# Minibinder design against a Sphingomonas PqqD family protein

The target was a PqqD family protein from Sphingomonas sp., possibly a single domain of it.

Target sequence: MPLLGRPGTTREGRNRMLALSSRVVRAHEPLSTEVHGETIMMDSQLGRYVNLDGVATAIWRELAEPIDVATLCDRLQARYAGDSETIRRDVLAFAAQLIENGLVRELD

Starting binder, 85 residues: SEFDESFSASEFIKKVRELFDEFLEDPNPDSVEEFLKDIIDLMKKYRARKGGPGNNPMNVVDLDEEDRKELEEIFEELQKYLKKA

Modelled complex:
């Protein structure tokens, strides 16, 4: 039985480790639009401009609703030719980057 | 520093406002796209000046509180032209 605050749970000052079973979702909805397959965000809540490239844009589209990382990877594999292990590694790393930048949050 | 005429966040937002003012002179679907593309290009230049890798899936320009007000003004005006779904 996992204890409260164990792997996959965010705590201030603790390092976050995402797993394929982690559920993630946009932390909020900045004004955003797509231009030539890339995303531009004007995030007044966090006080920043954000640009996402083409693959990052595809990931961002999927995060409009809660999704576990494994399912996100499966959807990307269906759309992009690529090694599944490379996709999983890259998605986990990018999701962590999105969380670090306050754009995405992990659900309990 | 000698080359520290740095492309600061305040300079970034100032250039964004200049581009936005040009857009507002003739707002239409093509000029909206051009404005947004120009912002993306500007963000990539800003990231490059900060020494980031060239192939980065996400580029971020953080603003201080004063520059955030400019973002909010641009955001509010831009919504008038983007939200015609």

The site covered the target's strands and loops from Leu31 to Asp53, plus a helical surface bearing Phe94, Gln97, Leu98 and Asn101. A short binder strand, Met58 to Asp62, paired with the target's backbone at Tyr49 and Asn51, while binder helices 2, 3 and 4 packed alongside. All structures and effects on binding described here were computed, not measured.

## The helices and the paired strand

The first candidate, Ile40Glu/Asn59Thr/Arg68Leu/Leu78Ala, was predicted to be harmful. Binder residue 40 traded packing on the target's Ile40 for a hydrogen bond to its His36. Thr59 kept the backbone pairing with target Asn51 but lost asparagine's additional hydrogen bond, and Ala78 no longer reached target Leu31 or Met42. These losses may have outweighed Leu68's broader packing on target Met42, Ser44 and Gly47.

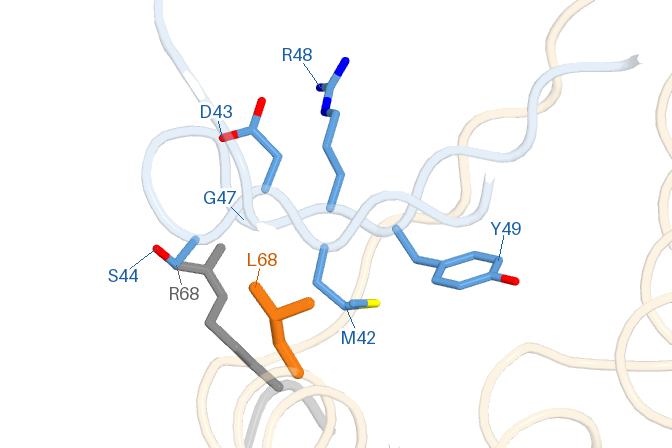
Arg68Leu near target Met42, Ser44 and Gly47, with the old binder overlaid on the new pose, the old side chain gray, the new one orange and target residues blue. The close-ups each come from a single predicted structure, whose polar contacts are dashed; the description keeps to bonds found in a majority of the models.

Lys44Trp/Val61Gln/Ile74Leu/Phe75Trp greatly reduced predicted binding. In the starting binder, Lys44 formed a salt bridge with target Glu38, Val61 paired with target Tyr49, and Phe75 lay on target Leu31. The new binder could not be placed reliably, so lost charge and added bulk were only possible explanations.

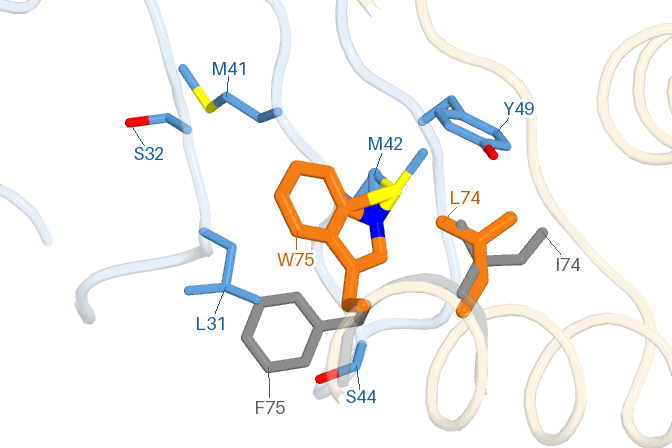
Phe75Trp and Ile74Leu with target Leu31, Met42 and Tyr49.

Ile13Tyr/Met58Asn/Asn59Phe/Ile74Phe was predicted to be strongly deleterious. The binder's Met58 had rested among target Val50, Leu52, Gln97, Leu98 and Asn101, whereas the short, polar Asn58 found no stable partner. Backbone bonds from binder residues 57 and 59 vanished, and Tyr13 lost the hold isoleucine had on target Tyr49. The strand appeared to have come loose.

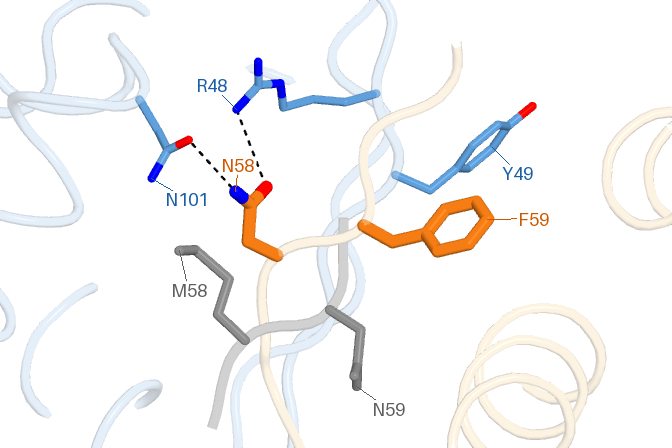
Met58Asn and Asn59Phe near target Arg48, Tyr49 and Asn101, with the old binder overlaid on the new pose.

## Packing around the target's Tyr49 and Val50

Lys37Leu/Met43Ile/Val60Ile/Lys83Glu improved predicted binding and became the best design so far. The binder's Ile60, a carbon larger than valine, still packed on target Arg48 and Val50 and now reached Asn101. Ile43 stayed on target Tyr49 and Asn51 while exchanging Val50 for Ile40. Leu37 covered target Val35 and His36 as lysine had, without the charge, and Glu83 made no lasting contact. Better nonpolar fit was a plausible cause, though no single change could be credited.

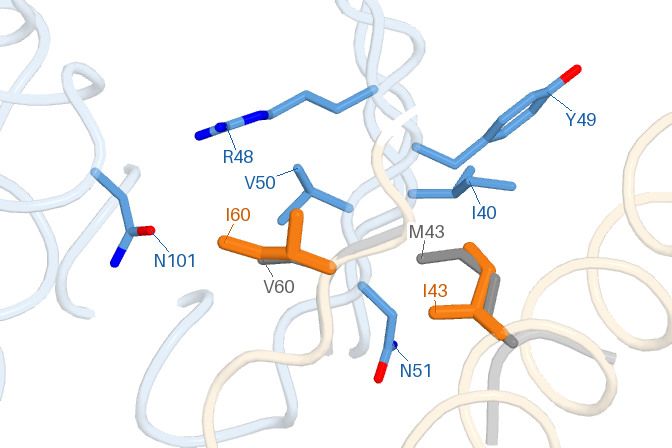
Met43Ile and Val60Ile with target Ile40, Arg48, Tyr49, Val50, Asn51 and Asn101.

Met58Val/Leu71Ala/Phe75Tyr was predicted to be roughly neutral and was not kept. The binder's Val58 retained only Leu52 and Gln97 from methionine's patch on the target. Ala71 still touched target Met42 and Tyr49, and Tyr75 added Met42 to its packing on Leu31. Either the smaller nonpolar side chains sufficed or the tyrosine compensated for them.

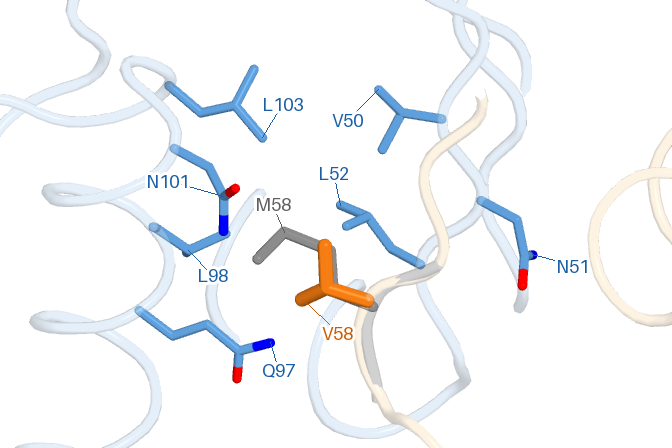
Met58Val with target Val50, Leu52, Gln97 and Leu98.

With Glu33Tyr/Asp62Ala/Leu78Asn, the binder was much less likely to bind, by the model. Tyr33 packed on target Val35 in place of glutamate's hydrogen bond to His36. Ala62 could not form the salt bridge to target Arg48, and the polar Asn78 left target Met42. Binder Ile13 and Leu63 also slipped off target Tyr49, so the cost was probably spread widely.

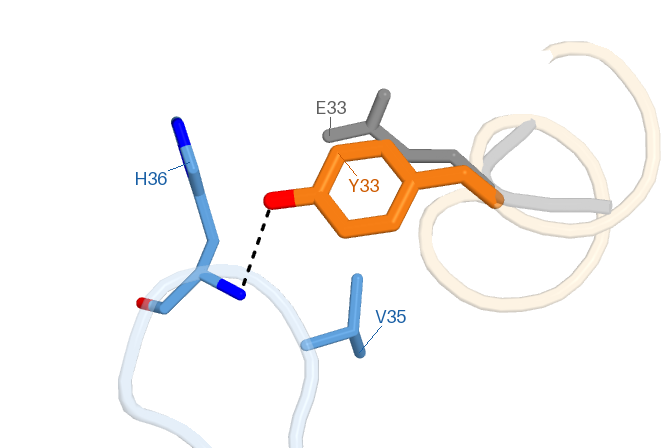
Glu33Tyr with target Val35 and His36.

Leu36Tyr/Asn59Met/Leu63Tyr/Arg68Trp was predicted to be very harmful. The binder's Leu36 had packed on target Thr33 and Val35, Asn59 had bonded to target Asn51, and Leu63 and Arg68 had both lain against target Gly47. Large aromatic rings may have crowded these surfaces, but no dependable pose emerged to show it.

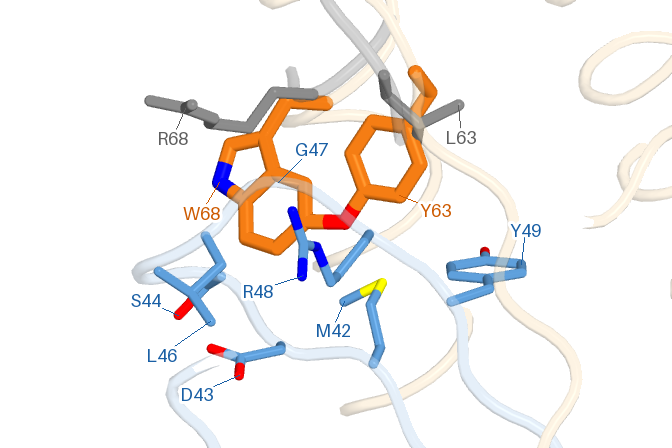
Leu63Tyr and Arg68Trp with target Ser44, Leu46, Gly47 and Tyr49.

Predicted binding fell sharply with Met58Leu/Ile60Val/Gln79Ile/Tyr81Ala. The binder's Leu58 kept target Leu52, Phe94 and Gln97 but lost Val50 and Leu98, while Val60 fell short of Asn101. Ile79 gave up glutamine's contact with target Leu31. Position 81 had no steady partner before or after, though removing its ring could have loosened the binder's own fold.

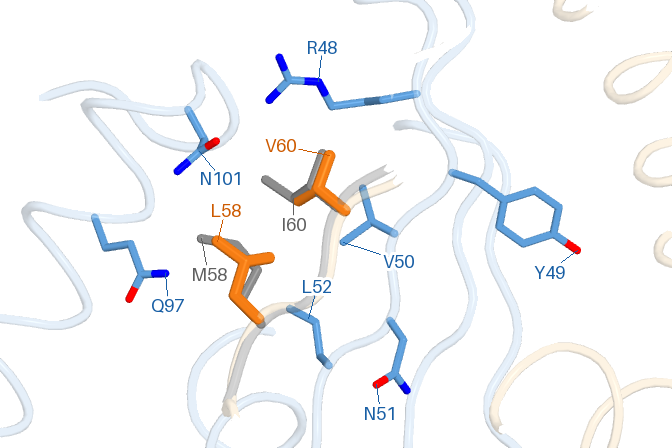
Met58Leu and Ile60Val with target Arg48, Val50, Leu52, Gln97 and Asn101.

## Helix 3 and the target's Val35 to Ile40

Ile39Leu/Ile40Arg/Asn56Ser was predicted to be beneficial and was carried forward as the best design so far. The binder's Arg40 still packed on the target's Ile40 and added a salt bridge to its Glu38. Arginine plausibly suited this spot because it combines a nonpolar stem with a positive tip. Leu39 kept isoleucine's contacts with target Ile40 and Tyr49, and Ser56, like asparagine, only grazed target Asp53. Elsewhere, binder Arg68 gained a hydrogen bond to the backbone of target Gln45.

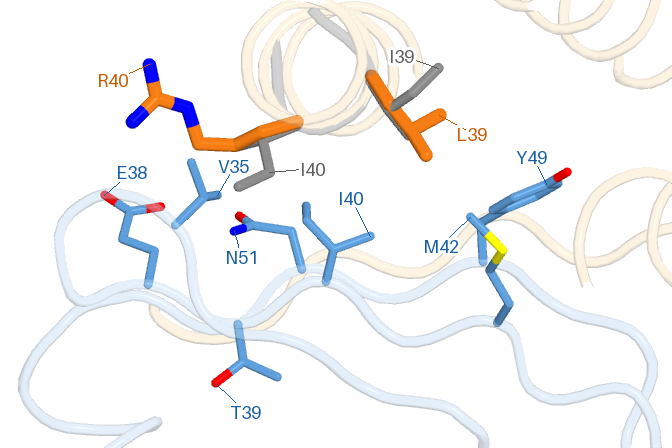
Ile40Arg and Ile39Leu with target Glu38, Ile40 and Tyr49.

Phe3Tyr/Arg40Ile/Ile60Val/Arg68Gln reduced predicted binding. The two reversions removed binder residue 40's salt bridge to target Glu38 and residue 60's contact with target Asn101, consistent with those interactions being useful. Gln68 bonded to the target's backbone at Ser44 instead of Gln45, and Tyr3 remained outside the interface.

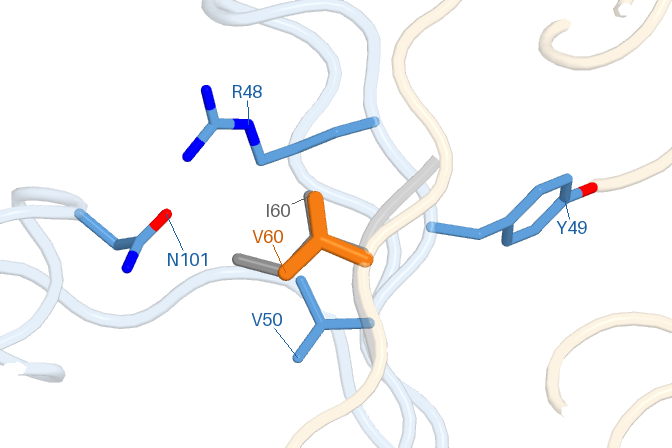
Ile60Val with target Arg48, Val50 and Asn101.

Phe12Tyr/Ile43Met/Asn59Gln/Leu63Gln was predicted to be highly deleterious. The binder's Gln59 and Gln63 kept their backbone bonds, but the former lost the extra hydrogen bond to target Asn51 and the latter stopped packing on target Gly47 and Tyr49. Tyr12 stayed on target Tyr49, and Met43 regained target Val50. Backbone pairing seemed insufficient without well-matched side chains.

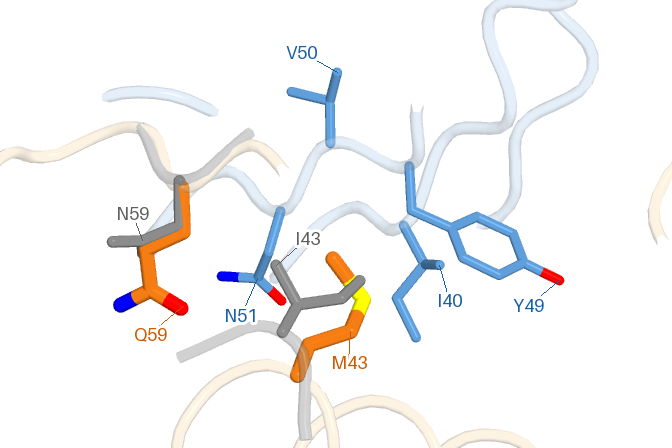
Ile43Met and Asn59Gln with target Tyr49, Val50 and Asn51.

Leu36Asp/Lys44Gln/Asp62Glu made the binder far less likely to bind, by the model. Asp36 abandoned leucine's packing on target Thr33 and Val35, a surface probably ill suited to a charge. Gln44 lost the salt bridge to target Glu38, although binder Arg47 formed one instead. Glu62 touched target Arg48 without a salt bridge, suggesting that length mattered there as well as charge.

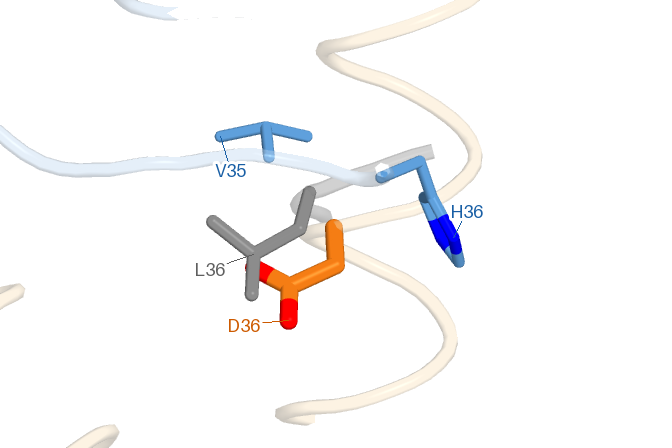
Leu36Asp near target Val35 and His36, with the old binder overlaid on the new pose.

## The strand, its adjoining loop and helix 4

Met58Leu/Asp62Ile/Leu82Tyr was predicted to be harmful. Here the binder's Leu58 matched methionine's contacts with target Leu52, Phe94, Gln97 and Leu98. Likelier causes were Ile62, which lost the salt bridge to target Arg48, and Tyr82, which lost leucine's packing on target Thr33.

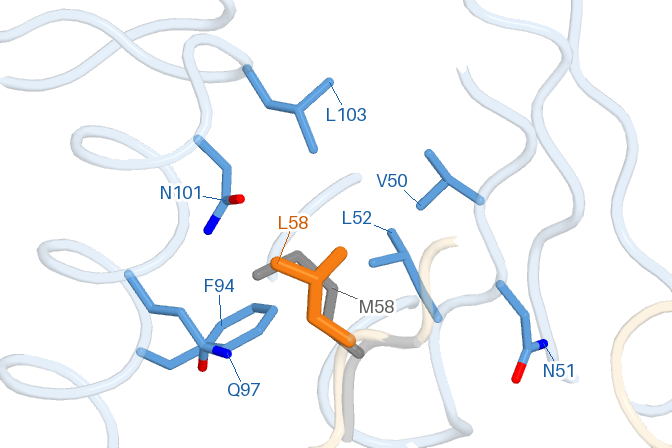
Met58Leu with target Leu52, Phe94 and Gln97.

Lys15Asn/Glu77Asp/Leu82Tyr also lowered predicted binding. Binder positions 15 and 77 had no stable target contacts in either form, and this time Tyr82 stayed on target Thr33. Binder Lys44 lost target Asn51 and Arg68 lost its bond to target Gln45, but the contacts at the changed positions did not explain the result.

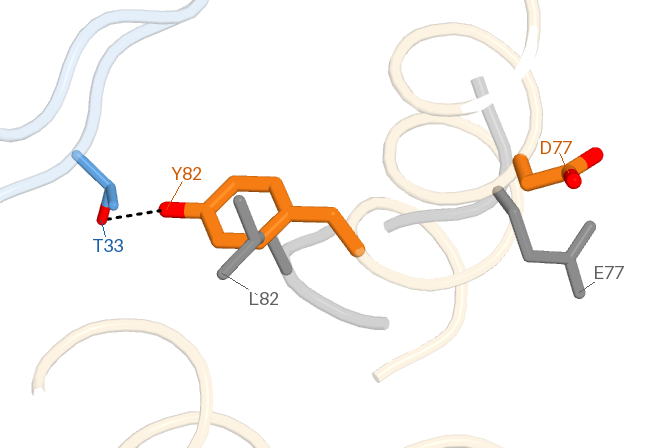
Leu82Tyr and Glu77Asp with target Thr33.

For Asn55Ile/Asn59His/Ile60Gln/Asp62Thr, predicted binding was much reduced. The binder's Gln60 made hydrogen bonds to target Arg48 and Asn101, where isoleucine had packed. However, His59 kept only the backbone bond to target Asn51, and Thr62 lost the salt bridge to target Arg48. Ile55 had no steady partner. The new polar bonds apparently did not repay the losses.

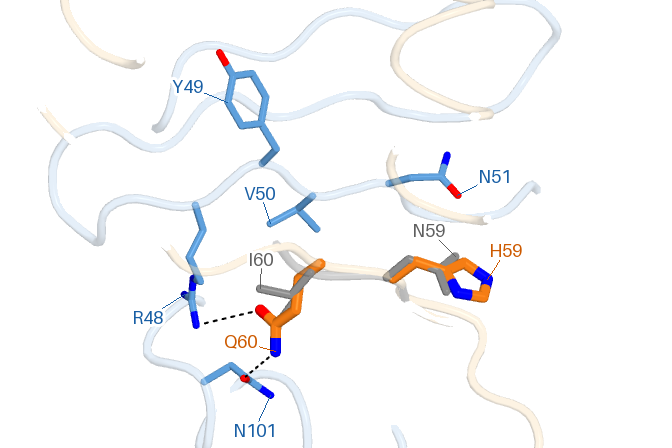
Ile60Gln and Asn59His with target Arg48, Val50, Asn51 and Asn101.

Met58His/Val61Phe/Arg68His was predicted to be severely deleterious. The binder's His58 left the patch around target Leu52, Phe61 lost the backbone pairing with target Tyr49, and His68 lost target Gln45 and Gly47. Binder Phe12 and Leu39 also came off target Tyr49. As with Asn58 earlier, a polar residue 58 accompanied a displaced strand, though the bulky Phe61 could also have been responsible.

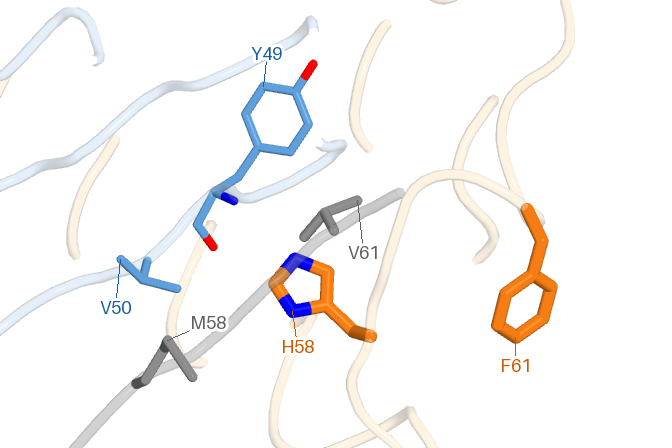
Met58His and Val61Phe near target Tyr49 and Val50, with the old binder overlaid on the new pose.

Phe35Tyr/Ile43His/Pro57Tyr/Glu72Met was predicted to be very harmful. The binder's Tyr57 kept its contacts with target Asp53 and Phe94, adding packing on Val55 and a hydrogen bond to Asp90. Met72 packed on target Met42 and Ser44, His43 retained isoleucine's partners, and Tyr35 lost only a glancing contact. These contacts explained little. Burying a polar histidine, giving up proline's rigidity or losing binder Asn59's additional bond to target Asn51 may have contributed.

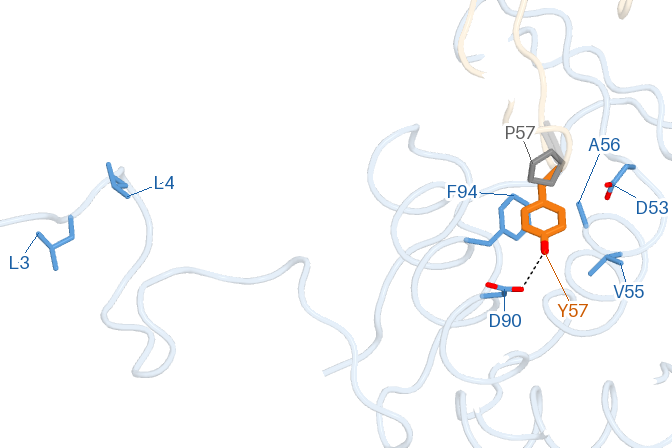
Pro57Tyr with target Asp53, Val55, Asp90 and Phe94.

## The whole interface

The best design overall carried Lys37Leu/Ile39Leu/Ile40Arg/Met43Ile/Asn56Ser/Val60Ile/Lys83Glu. Its predicted binding was greatly improved over the start, and its interface was modelled with confidence.

Final binder: SEFDESFSASEFIKKVRELFDEFLEDPNPDSVEEFLLDLRDLIKKYRARKGGPGNSPMNIVDLDEEDRKELEEIFEELQKYLEKA

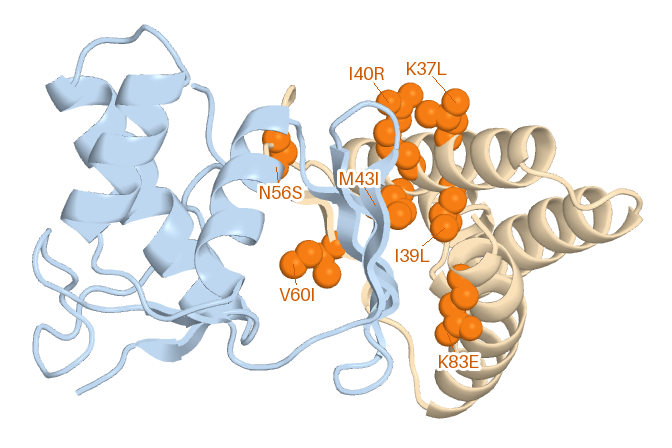
The final complex, with the target pale blue, the binder pale orange and side chains that differ from the start as orange spheres.

## What the predictions favored

Every candidate combined several changes, so these preferences are inferences. The predictions favored a binder whose residues 57, 59, 61 and 63 made backbone bonds to target Asp53, Asn51, Tyr49 and Gly47. Along that stretch they favored a nonpolar residue 58 against target Leu52 (methionine, with valine tolerated in one combination), Asn59 for its extra bond to target Asn51, Ile60 reaching target Asn101, a compact Val61, Asp62 opposite target Arg48, and Leu63 on target Tyr49.

On helix 3, they favored aliphatic side chains at binder positions 36, 37, 39 and 43, covering target Val35, Ile40 and Tyr49, with positive Arg40 and Lys44 facing target Glu38. On helix 4, they favored Arg68 beside the target's Gln45 and nonpolar packing on its Leu31 and Met42, notably from binder Leu78 and an aromatic residue 75.

The changes to avoid, by the model, were polar or charged replacements at binder positions 36, 58, 63 and 78, bulky rings at 36, 61 and 63, and any of the tested substitutes for Asn59 or Asp62. New contacts at the edge of the site did not rescue predicted binding when these interactions were lost.